# Editing a nanobody against MotB, one trial at a time

The starting design was a nanobody modelled against the chemotaxis protein MotB from Methylomagnum ishizawai, with its second binding loop, CDR2, lying along a target helix and a neighboring loop.

Target sequence: MRLPAVLLASLFLGACVMQQTYDREHQLNQQLESELQSEQVQIQQLKDRLRITIEDSILYPSGRADLSREGRALLDKLAPTLQQATDHRIEVEGYTDDVPVGHHLKGKYKTNWELSSARAAGVVEYLQRKGIDPSRMTAAGHGQYQPEGDNSTASGRAENRRIDIDLVPIYTQN

Starting nanobody: QVQLQESGGGLVQAGGSLRLSCAASGSFSSDYEMGWYRQAPGKQREFVAISLGRLILYAGSVKGRFTISRDNAKNTVYLQMNSLEPEDTAVYYCNVDNDGVDYWGQGTQVTVSA

Folding the sequences together gives this model.
């Protein structure tokens, strides 16, 4: 059985584009790791993006949604690489544990949807003030419904209270 | 006003260790940042480490070799430098950020011979 030459060429071009995307993400990952090391920041190369995960405890003062001085200092170190990576979109995503908002942030946020959204928006607003093009950025809140840790334990809840900053490649459309 | 006094620089063989210290005096807010930067000849000043509250950050090039620590009662920051390499040769500057105002020490020379 013979495949048409157009089908074979399309398969080869697709594999080449995948390898170039992987190499670019790997280079960005290495750049971030060489520029910044911290126990409060995890950098993961995923199949389709580079993910920077930051625990809420460093970004926000206890029981607050505005950025701490520590959070701003950390974002200041990330900002040059985010600014230079103009071939990527920046998706800032907030998450919470399953504890209802009423115990920690009375009067400001009714749900973990609002809290996570406000926290993500605050990061995007700060990065914009640092000179990152706002047309590259998106903020999203996910509430409590995408846990990575066990909400029945203190350490699992801490793991769930996080901000993800995703660098997502801008692909050329065919 | 903040004044900074650095000490601990010097000449050391590759693989050796040095400990820098920097004492800050003057008027501070309760949550000021302290840190270390360095500048090699012909290069721009580069970040080494900072300490601000619970946040401790290092440049990737010093990971596992350098340790920043701080004594808030004495307003003093330290940089323990182990496994020194010739590439670590630079003038090391203490930095304080107090309410958005940066203060810099005069620098202390660290020279690492092969």
């Amino acid at each position: 059985m013979r495949l048409p030459a157009v089908l074979l060429a399309s398969l080869f071009l697709g594999a080449c584009v995948m390898q170039q995307t992987y190499d670019r993400e790997h280079q960005l990952n290495q750049q971030l790791e060489s520029e910044l090391q911290s126990e409060q920041v995890q950098i993961q190369q995923l199949k389709d993006r580079l993910r920077i995960t930051i625990e809420d405890s460093i970004l926000y003062p206890s029981g607050r949604a505005d950025l701490s001085r520590e959070g701003r200092a950390l974002l200041d170190k990330l900002a040059p690489t985010l600014q230079q990576a103009t071939d990527h979109r920046i998706e800032v995503e907030g998450y919470t544990d399953d504890v209802p908002v009423g115990h920690h942030l009375k009067g400001k946020y009714k749900t973990n949807w609002e809290l996570s959204s406000a926290r993500a928006a605050g990061v995007v607003e700060y990065l914009q003030r640092k000179g990152i093009d706002p047309s590259r950025m998106t903020a999203a809140g996910h509430g409590q419904y995408q846990p990575e840790g066990d909400n029945s334990t203190a350490s699992g809840r801490a793991e769930n209270r996080r901000i993800d900053i995703d660098l997502v490649p801008i692909y050329t459309q065919n | 006003q903040v004044q900074l006094q650095e000490s601990g620089g010097g000449l050391v063989q590759a693989g050796g260790s040095l400990r820098l210290s920097c004492a800050a005096s003057g008027s501070f807010s309760s949550d000021y940042e302290m840190g270390w930067y360095r500048q090699a000849p012909g290069k721009q000043r580069e970040f080494v480490a900072i300490s601000l509250g619970r946040l401790i950050l290092y440049a990737g090039s010093v990971k596992g070799r350098f340790t920043i620590s701080r004594d808030n009662a004495k307003n003093t920051v330290y940089l323990q430098m182990n496994s020194l390499e010739p590439e670590d040769t630079a003038v090391y500057y203490c930095n304080v950020d107090n309410d958005g105002v940066d203060y810099w020490g005069q620098g202390t020379q660290v020279t690492v011979s092969a």

Residues are numbered sequentially along each chain, not by an antibody scheme. On the helix, the nanobody's L52, L55 and L57 rested against MotB's R69, E70 and L74, with L55 also reaching MotB's I58. The backbones of nanobody D31 and D97 hydrogen-bonded to R69, while framework residues Y37 and F47 met the target's K77. Alongside, nanobody Y58 and G60 made backbone-to-backbone hydrogen bonds with MotB's Q37 and S34, respectively.

Every structure and outcome here was computed, and none was measured in a lab. Each trial edited the best design so far, called the baseline.

## CDR2 along the target helix

Trial 1 made the CDR2 edit L57I, which was predicted to improve binding. Leucine had touched MotB's L74, and isoleucine reached both L74 and L36, although the nanobody's Y37 lost its hydrogen bond to K77. Branching closer to the backbone may have suited the space between those hydrophobic target residues. The edit was carried forward.

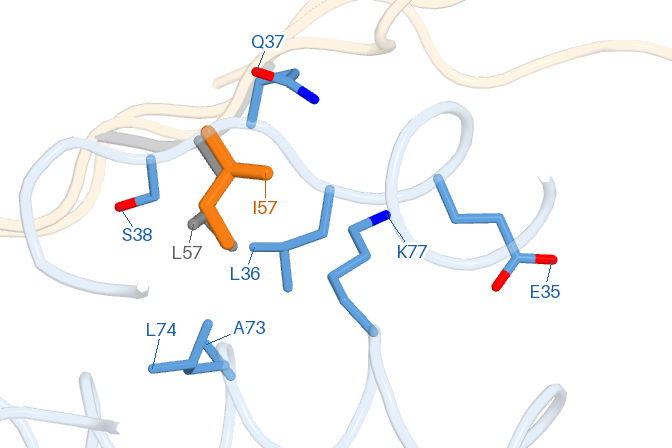
L57I is shown near MotB's L36, L74 and K77, with the old side chain in gray, the new one in orange and target residues in blue. In every panel, a dashed line is a polar contact in that particular model; some don't hold up in repeat predictions, and the text doesn't count them.

Trial 2 combined L52V and A59I, and the variant was predicted to bind more tightly. The smaller valine kept leucine's contacts with MotB's R69 and E70. Position 59 stayed peripheral, grazing the target's S34 and E35 instead of S34 and Q37, while nanobody L55 traded contact with MotB's I58 for A73. CDR2 may have settled better against the helix, but neither edit could be credited alone. Both entered the baseline.

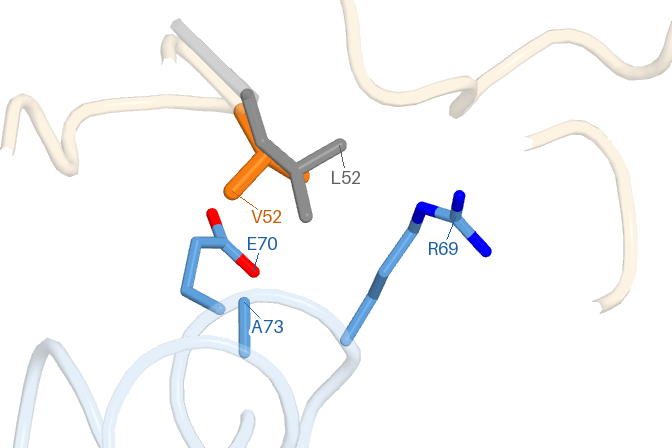
L52V is shown beside MotB's R69, E70 and A73.

In trial 3, G53V left predicted binding about the same. Glycine had only brushed MotB's E70, whereas valine lay against it, but nanobody L55 lost its contact with the target's A73. The gain and loss may have offset each other, and the baseline kept its glycine.

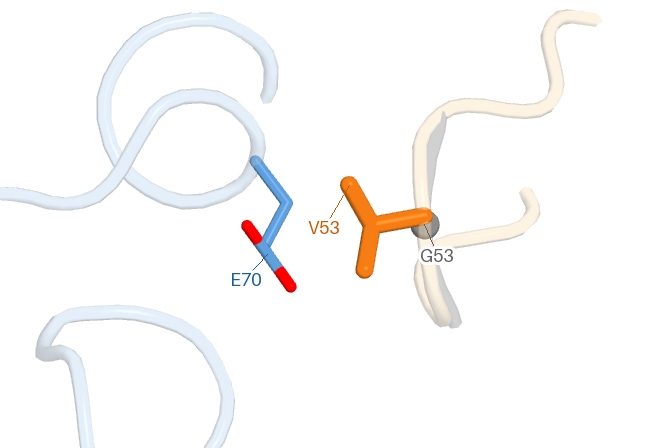
G53V is shown next to MotB's E70.

Trial 4, L55T, was computed to be strongly unfavorable. Leucine had nestled against MotB's E70, A73 and L74, and with threonine the nanobody could not be placed reliably. A shorter, more polar side chain probably could not cover that largely nonpolar patch.

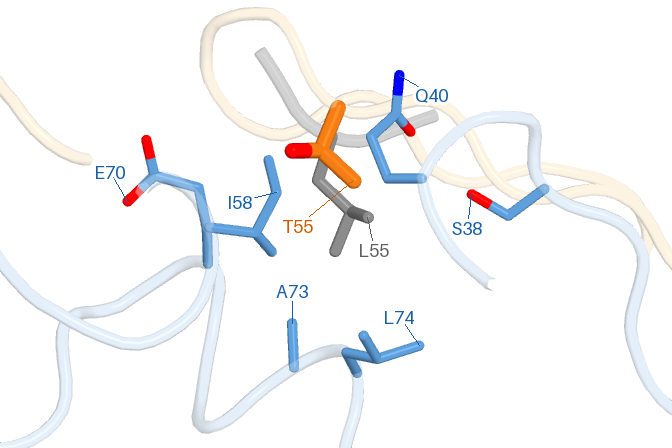
L55T is laid onto the earlier design's pose, near MotB's E70, A73 and L74.

With G53E in trial 5, the nanobody was predicted to bind more weakly. Where glycine had hardly touched MotB's E70, glutamate pressed against it and brought like charges together. Repulsion plausibly outweighed a new hydrogen bond between the backbone of nanobody L55 and E70.

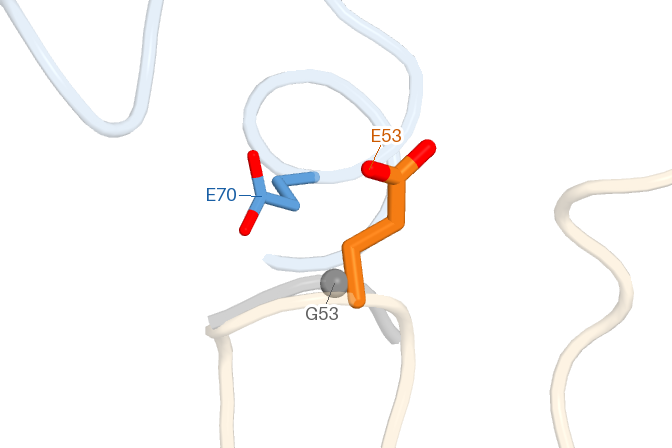
G53E is shown with the target's E70.

## CDR2 and the target's Q37, K77 and E70

Trial 6 introduced Y58N, which was predicted to impair binding severely. Tyrosine 58 had paired with MotB's Q37 backbone to backbone, and the variant had no dependable placement. Asparagine could in principle make the same bond, so that contact did not explain the result. The aromatic ring may have helped hold this stretch of the nanobody in shape.

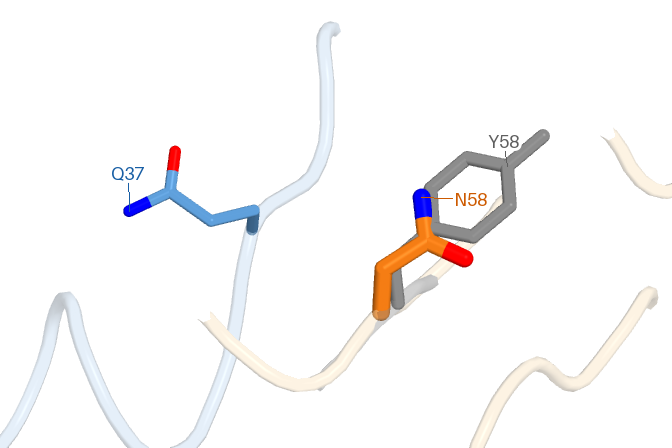
Y58N is overlaid on the earlier design's pose beside MotB's Q37.

Trial 7, I50L at the start of CDR2, was computed to be favorable. Both side chains only skimmed MotB's A73 and K77, and the backbone of nanobody D97 lost its hydrogen bond to R69. The contacts offered no clear reason for the gain from this change of hydrophobic shape. L50 joined the baseline.

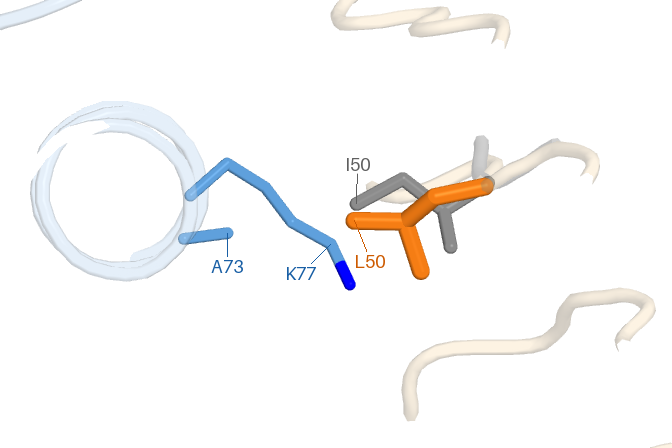
I50L is shown near MotB's A73 and K77.

Trial 8 tried G53Y and gave a design predicted to bind more weakly. Tyrosine lay against MotB's R69 and E70, where glycine had scarcely reached E70, and the backbone hydrogen bond from nanobody D97 to R69 returned. The added contacts did not account for the decline, though a bulky ring may have been awkward in this part of the loop.

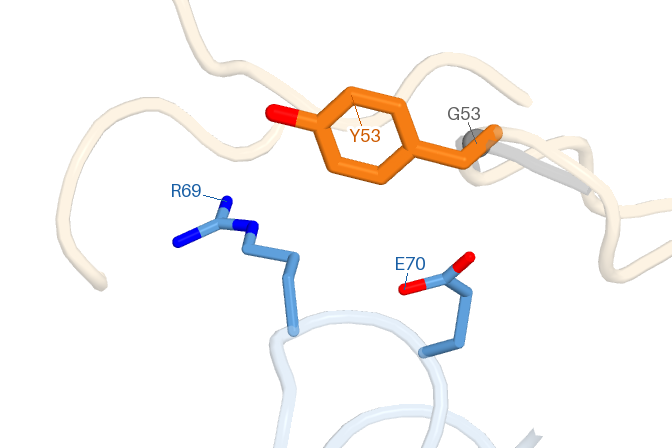
G53Y is shown alongside MotB's R69 and E70.

G53P, in trial 9, was computed to be highly unfavorable. Glycine had offered little contact with the target's E70 to lose, yet the proline variant yielded no trustworthy binding arrangement. Proline restricts the backbone and removes its amide hydrogen, so it may have prevented CDR2 from adopting its bound shape.

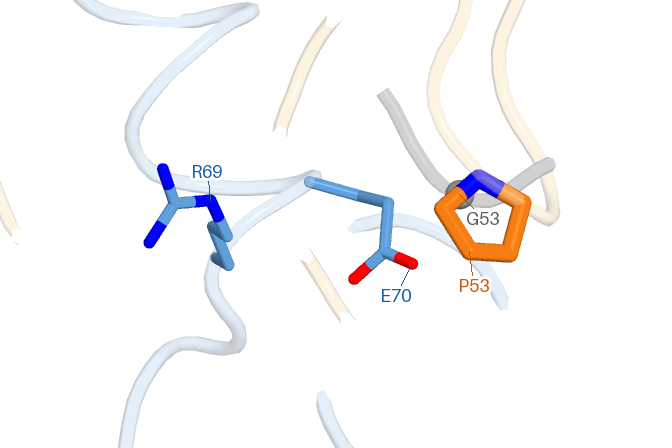
G53P is shown with the target's R69 and E70.

## The rim around the target's A73

Trial 10 made the CDR1 edit E33L, and the nanobody was predicted to bind more tightly. Glutamate and leucine alike made only glancing contact with MotB's R69 and A73, but nanobody L50 now rested against the target's K77. The benefit may have been indirect, with an uncharged side chain giving L50 more suitable surroundings. The edit was kept.

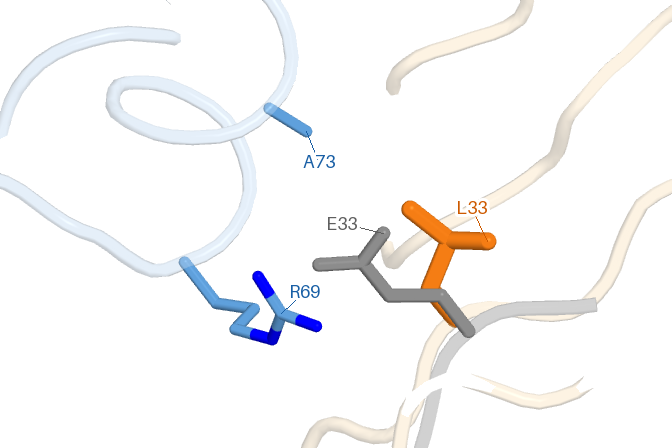
E33L is shown near MotB's R69 and A73.

In trial 11, L50Q was predicted to impair binding greatly. Leucine's packing against MotB's K77 gave way to a faint touch on A73 and K77. Nanobody V52 also lost contact with R69, and I57 lost a contact it had by then with K77. Since isoleucine and leucine had both fared better in their designs, this position appeared to prefer a nonpolar side chain, which can lie along the carbon stem of a lysine.

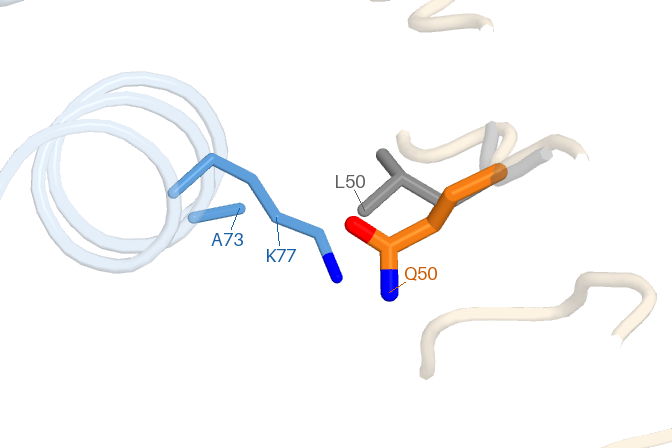
L50Q is shown beside the target's A73 and K77.

## CDR2 and CDR3 around the target's R69 and E70

Trial 12, L55F, produced a variant predicted to bind far more weakly. Leucine had fitted against MotB's E70, A73 and L74, whereas phenylalanine left the nanobody's placement uncertain. Hydrophobicity alone was evidently insufficient, and the rigid ring was perhaps too large or too flat for the site.

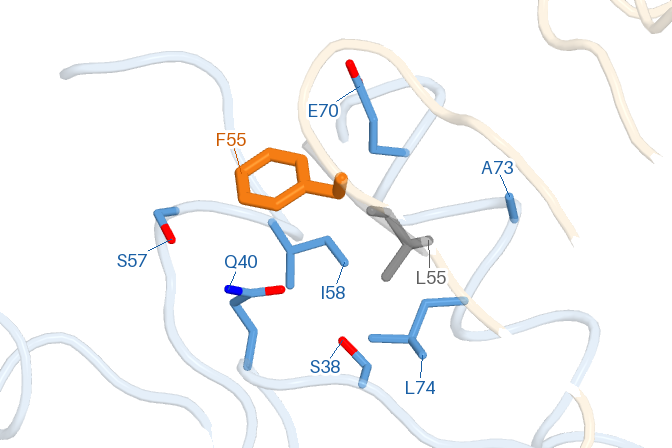
L55F is shown among MotB residues including I58, E70, A73 and L74.

Trial 13 paired R54W with Y58V, a combination computed to be very unfavorable. In the baseline, the backbone of R54 hydrogen-bonded to MotB's E70, and that of Y58 to Q37. No reliable complex emerged for the variant. Either substitution could have disturbed the shape supporting those bonds. The result echoed Y58N, but the effects of the two edits could not be separated.

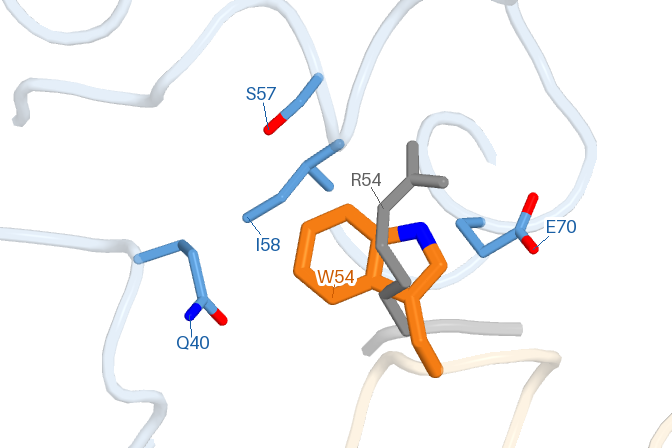
R54W is shown with MotB's Q40, S57, I58 and E70.

Together, V52F and I59S in trial 14 were predicted to impair binding sharply. Phenylalanine met MotB's R69 and A73 instead of R69 and E70, while serine stayed at the edge, near S34 and Q37. Nanobody L55 regained contact with the target's I58. However, the baseline's hydrogen bonds from I56 to MotB's Q40 and from K63 to Q37 disappeared, as did a salt bridge that D97 by then formed with R69. Such scattered losses suggested a shifted interface, for which either edit could have been responsible.

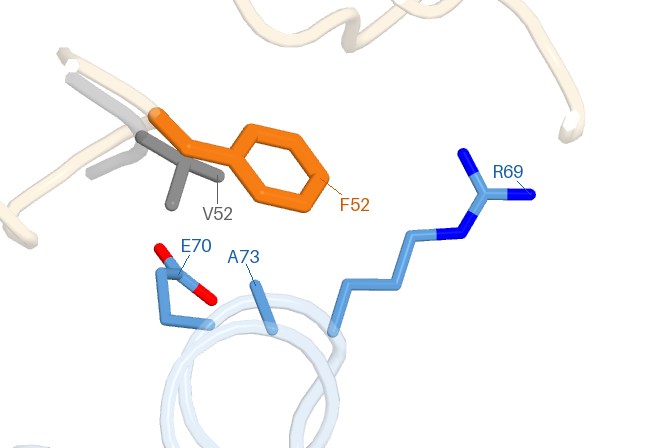
V52F is shown next to MotB's R69, E70 and A73.

Trial 15 placed D97W in CDR3, and predicted binding became much weaker. Aspartate had formed the salt bridge with MotB's R69, and the tryptophan variant could not be positioned with confidence. Losing the negative charge opposite that arginine was a likely cause, although the added bulk may also have mattered.

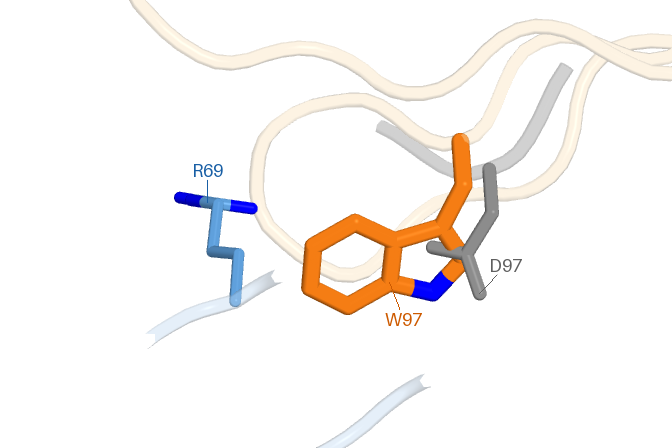
D97W is shown beside the target's R69.

L55H, in trial 16, was computed to be strongly unfavorable. In place of leucine's fit against MotB's E70, A73 and L74, there was again no convincing bound structure. Histidine is both polar and flat, and together with the threonine and phenylalanine results, this suggested that the site depended on leucine's shape as well as its nonpolar character.

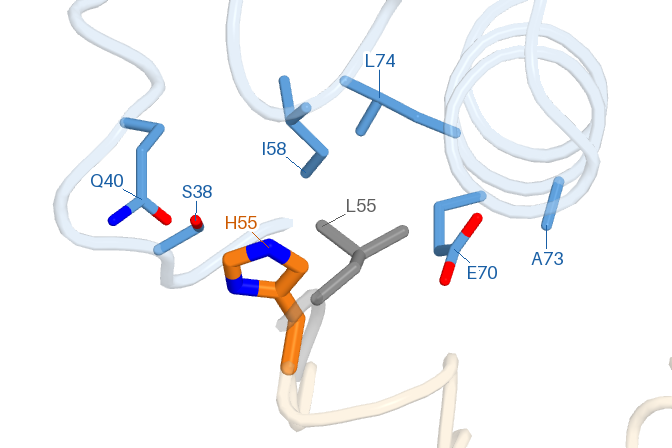
L55H is shown near MotB's I58, E70, A73 and L74.

Trial 17 made V52T, which was predicted to weaken binding. Valine had rested on MotB's R69 and E70, while threonine kept only E70 and added a hydrogen bond to it. Nanobody L50 lost its packing with K77, and L55 left A73 and L74 while gaining the target's Q40. Because valine and threonine are close in size, the hydroxyl may have drawn CDR2 toward a polar contact at the expense of nonpolar packing.

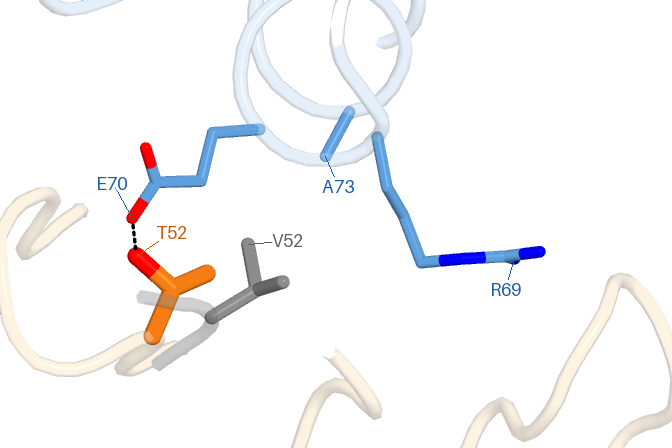
V52T is shown with MotB's R69, E70 and A73.

## The interface as a whole

The best design was the baseline established in trial 10, carrying E33L, I50L, L52V, L57I and A59I. It was predicted to bind far more tightly than the starting nanobody, and its interface was modelled with confidence.

Final nanobody: QVQLQESGGGLVQAGGSLRLSCAASGSFSSDYLMGWYRQAPGKQREFVALSVGRLIIYIGSVKGRFTISRDNAKNTVYLQMNSLEPEDTAVYYCNVDNDGVDYWGQGTQVTVSA

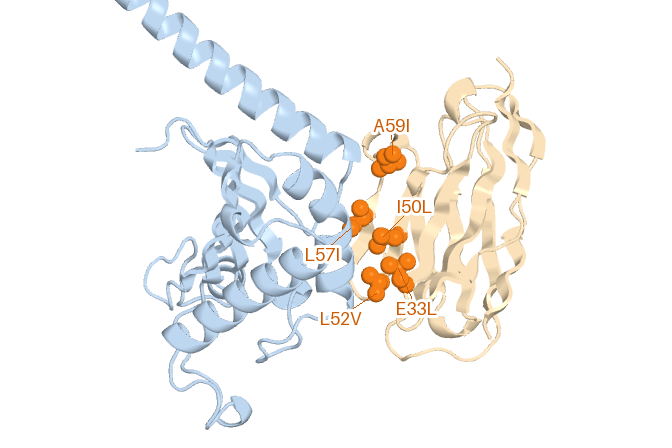
The final complex is shown with MotB in pale blue, the nanobody in pale orange and the side chains that differ from the start as orange spheres.

The predictions favored a binder that laid modestly sized aliphatic side chains along MotB's helix: L50 against K77, V52 against R69 and E70, L55 against E70, A73 and L74, and I57 against L74, K77 and the nearby L36. Several of those target residues are charged, but their carbon stems apparently served as packing surfaces. At the rim, leucine was preferred to glutamate at nanobody position 33, while V52 and I59 were favored over the starting residues only as a pair.

Polar contacts framed this core. The favored design kept an acidic D97 opposite MotB's R69, a hydrogen bond from K63 to Q37, and backbone hydrogen bonds from R54, I56, Y58 and G60 to the target's E70, S38 and Q40, Q37, and S34, respectively. Tyrosine was worth retaining at nanobody position 58 even though its bond came from the backbone, and position 53 suited glycine or valine.

On the binder, the predictions argued against polar side chains at 50 and 52, polar or aromatic replacements for L55, tryptophan in place of D97, and glutamate, tyrosine or especially proline at 53. They favored preserving the close nonpolar fit of CDR2 over simply adding a contact or a hydrogen bond.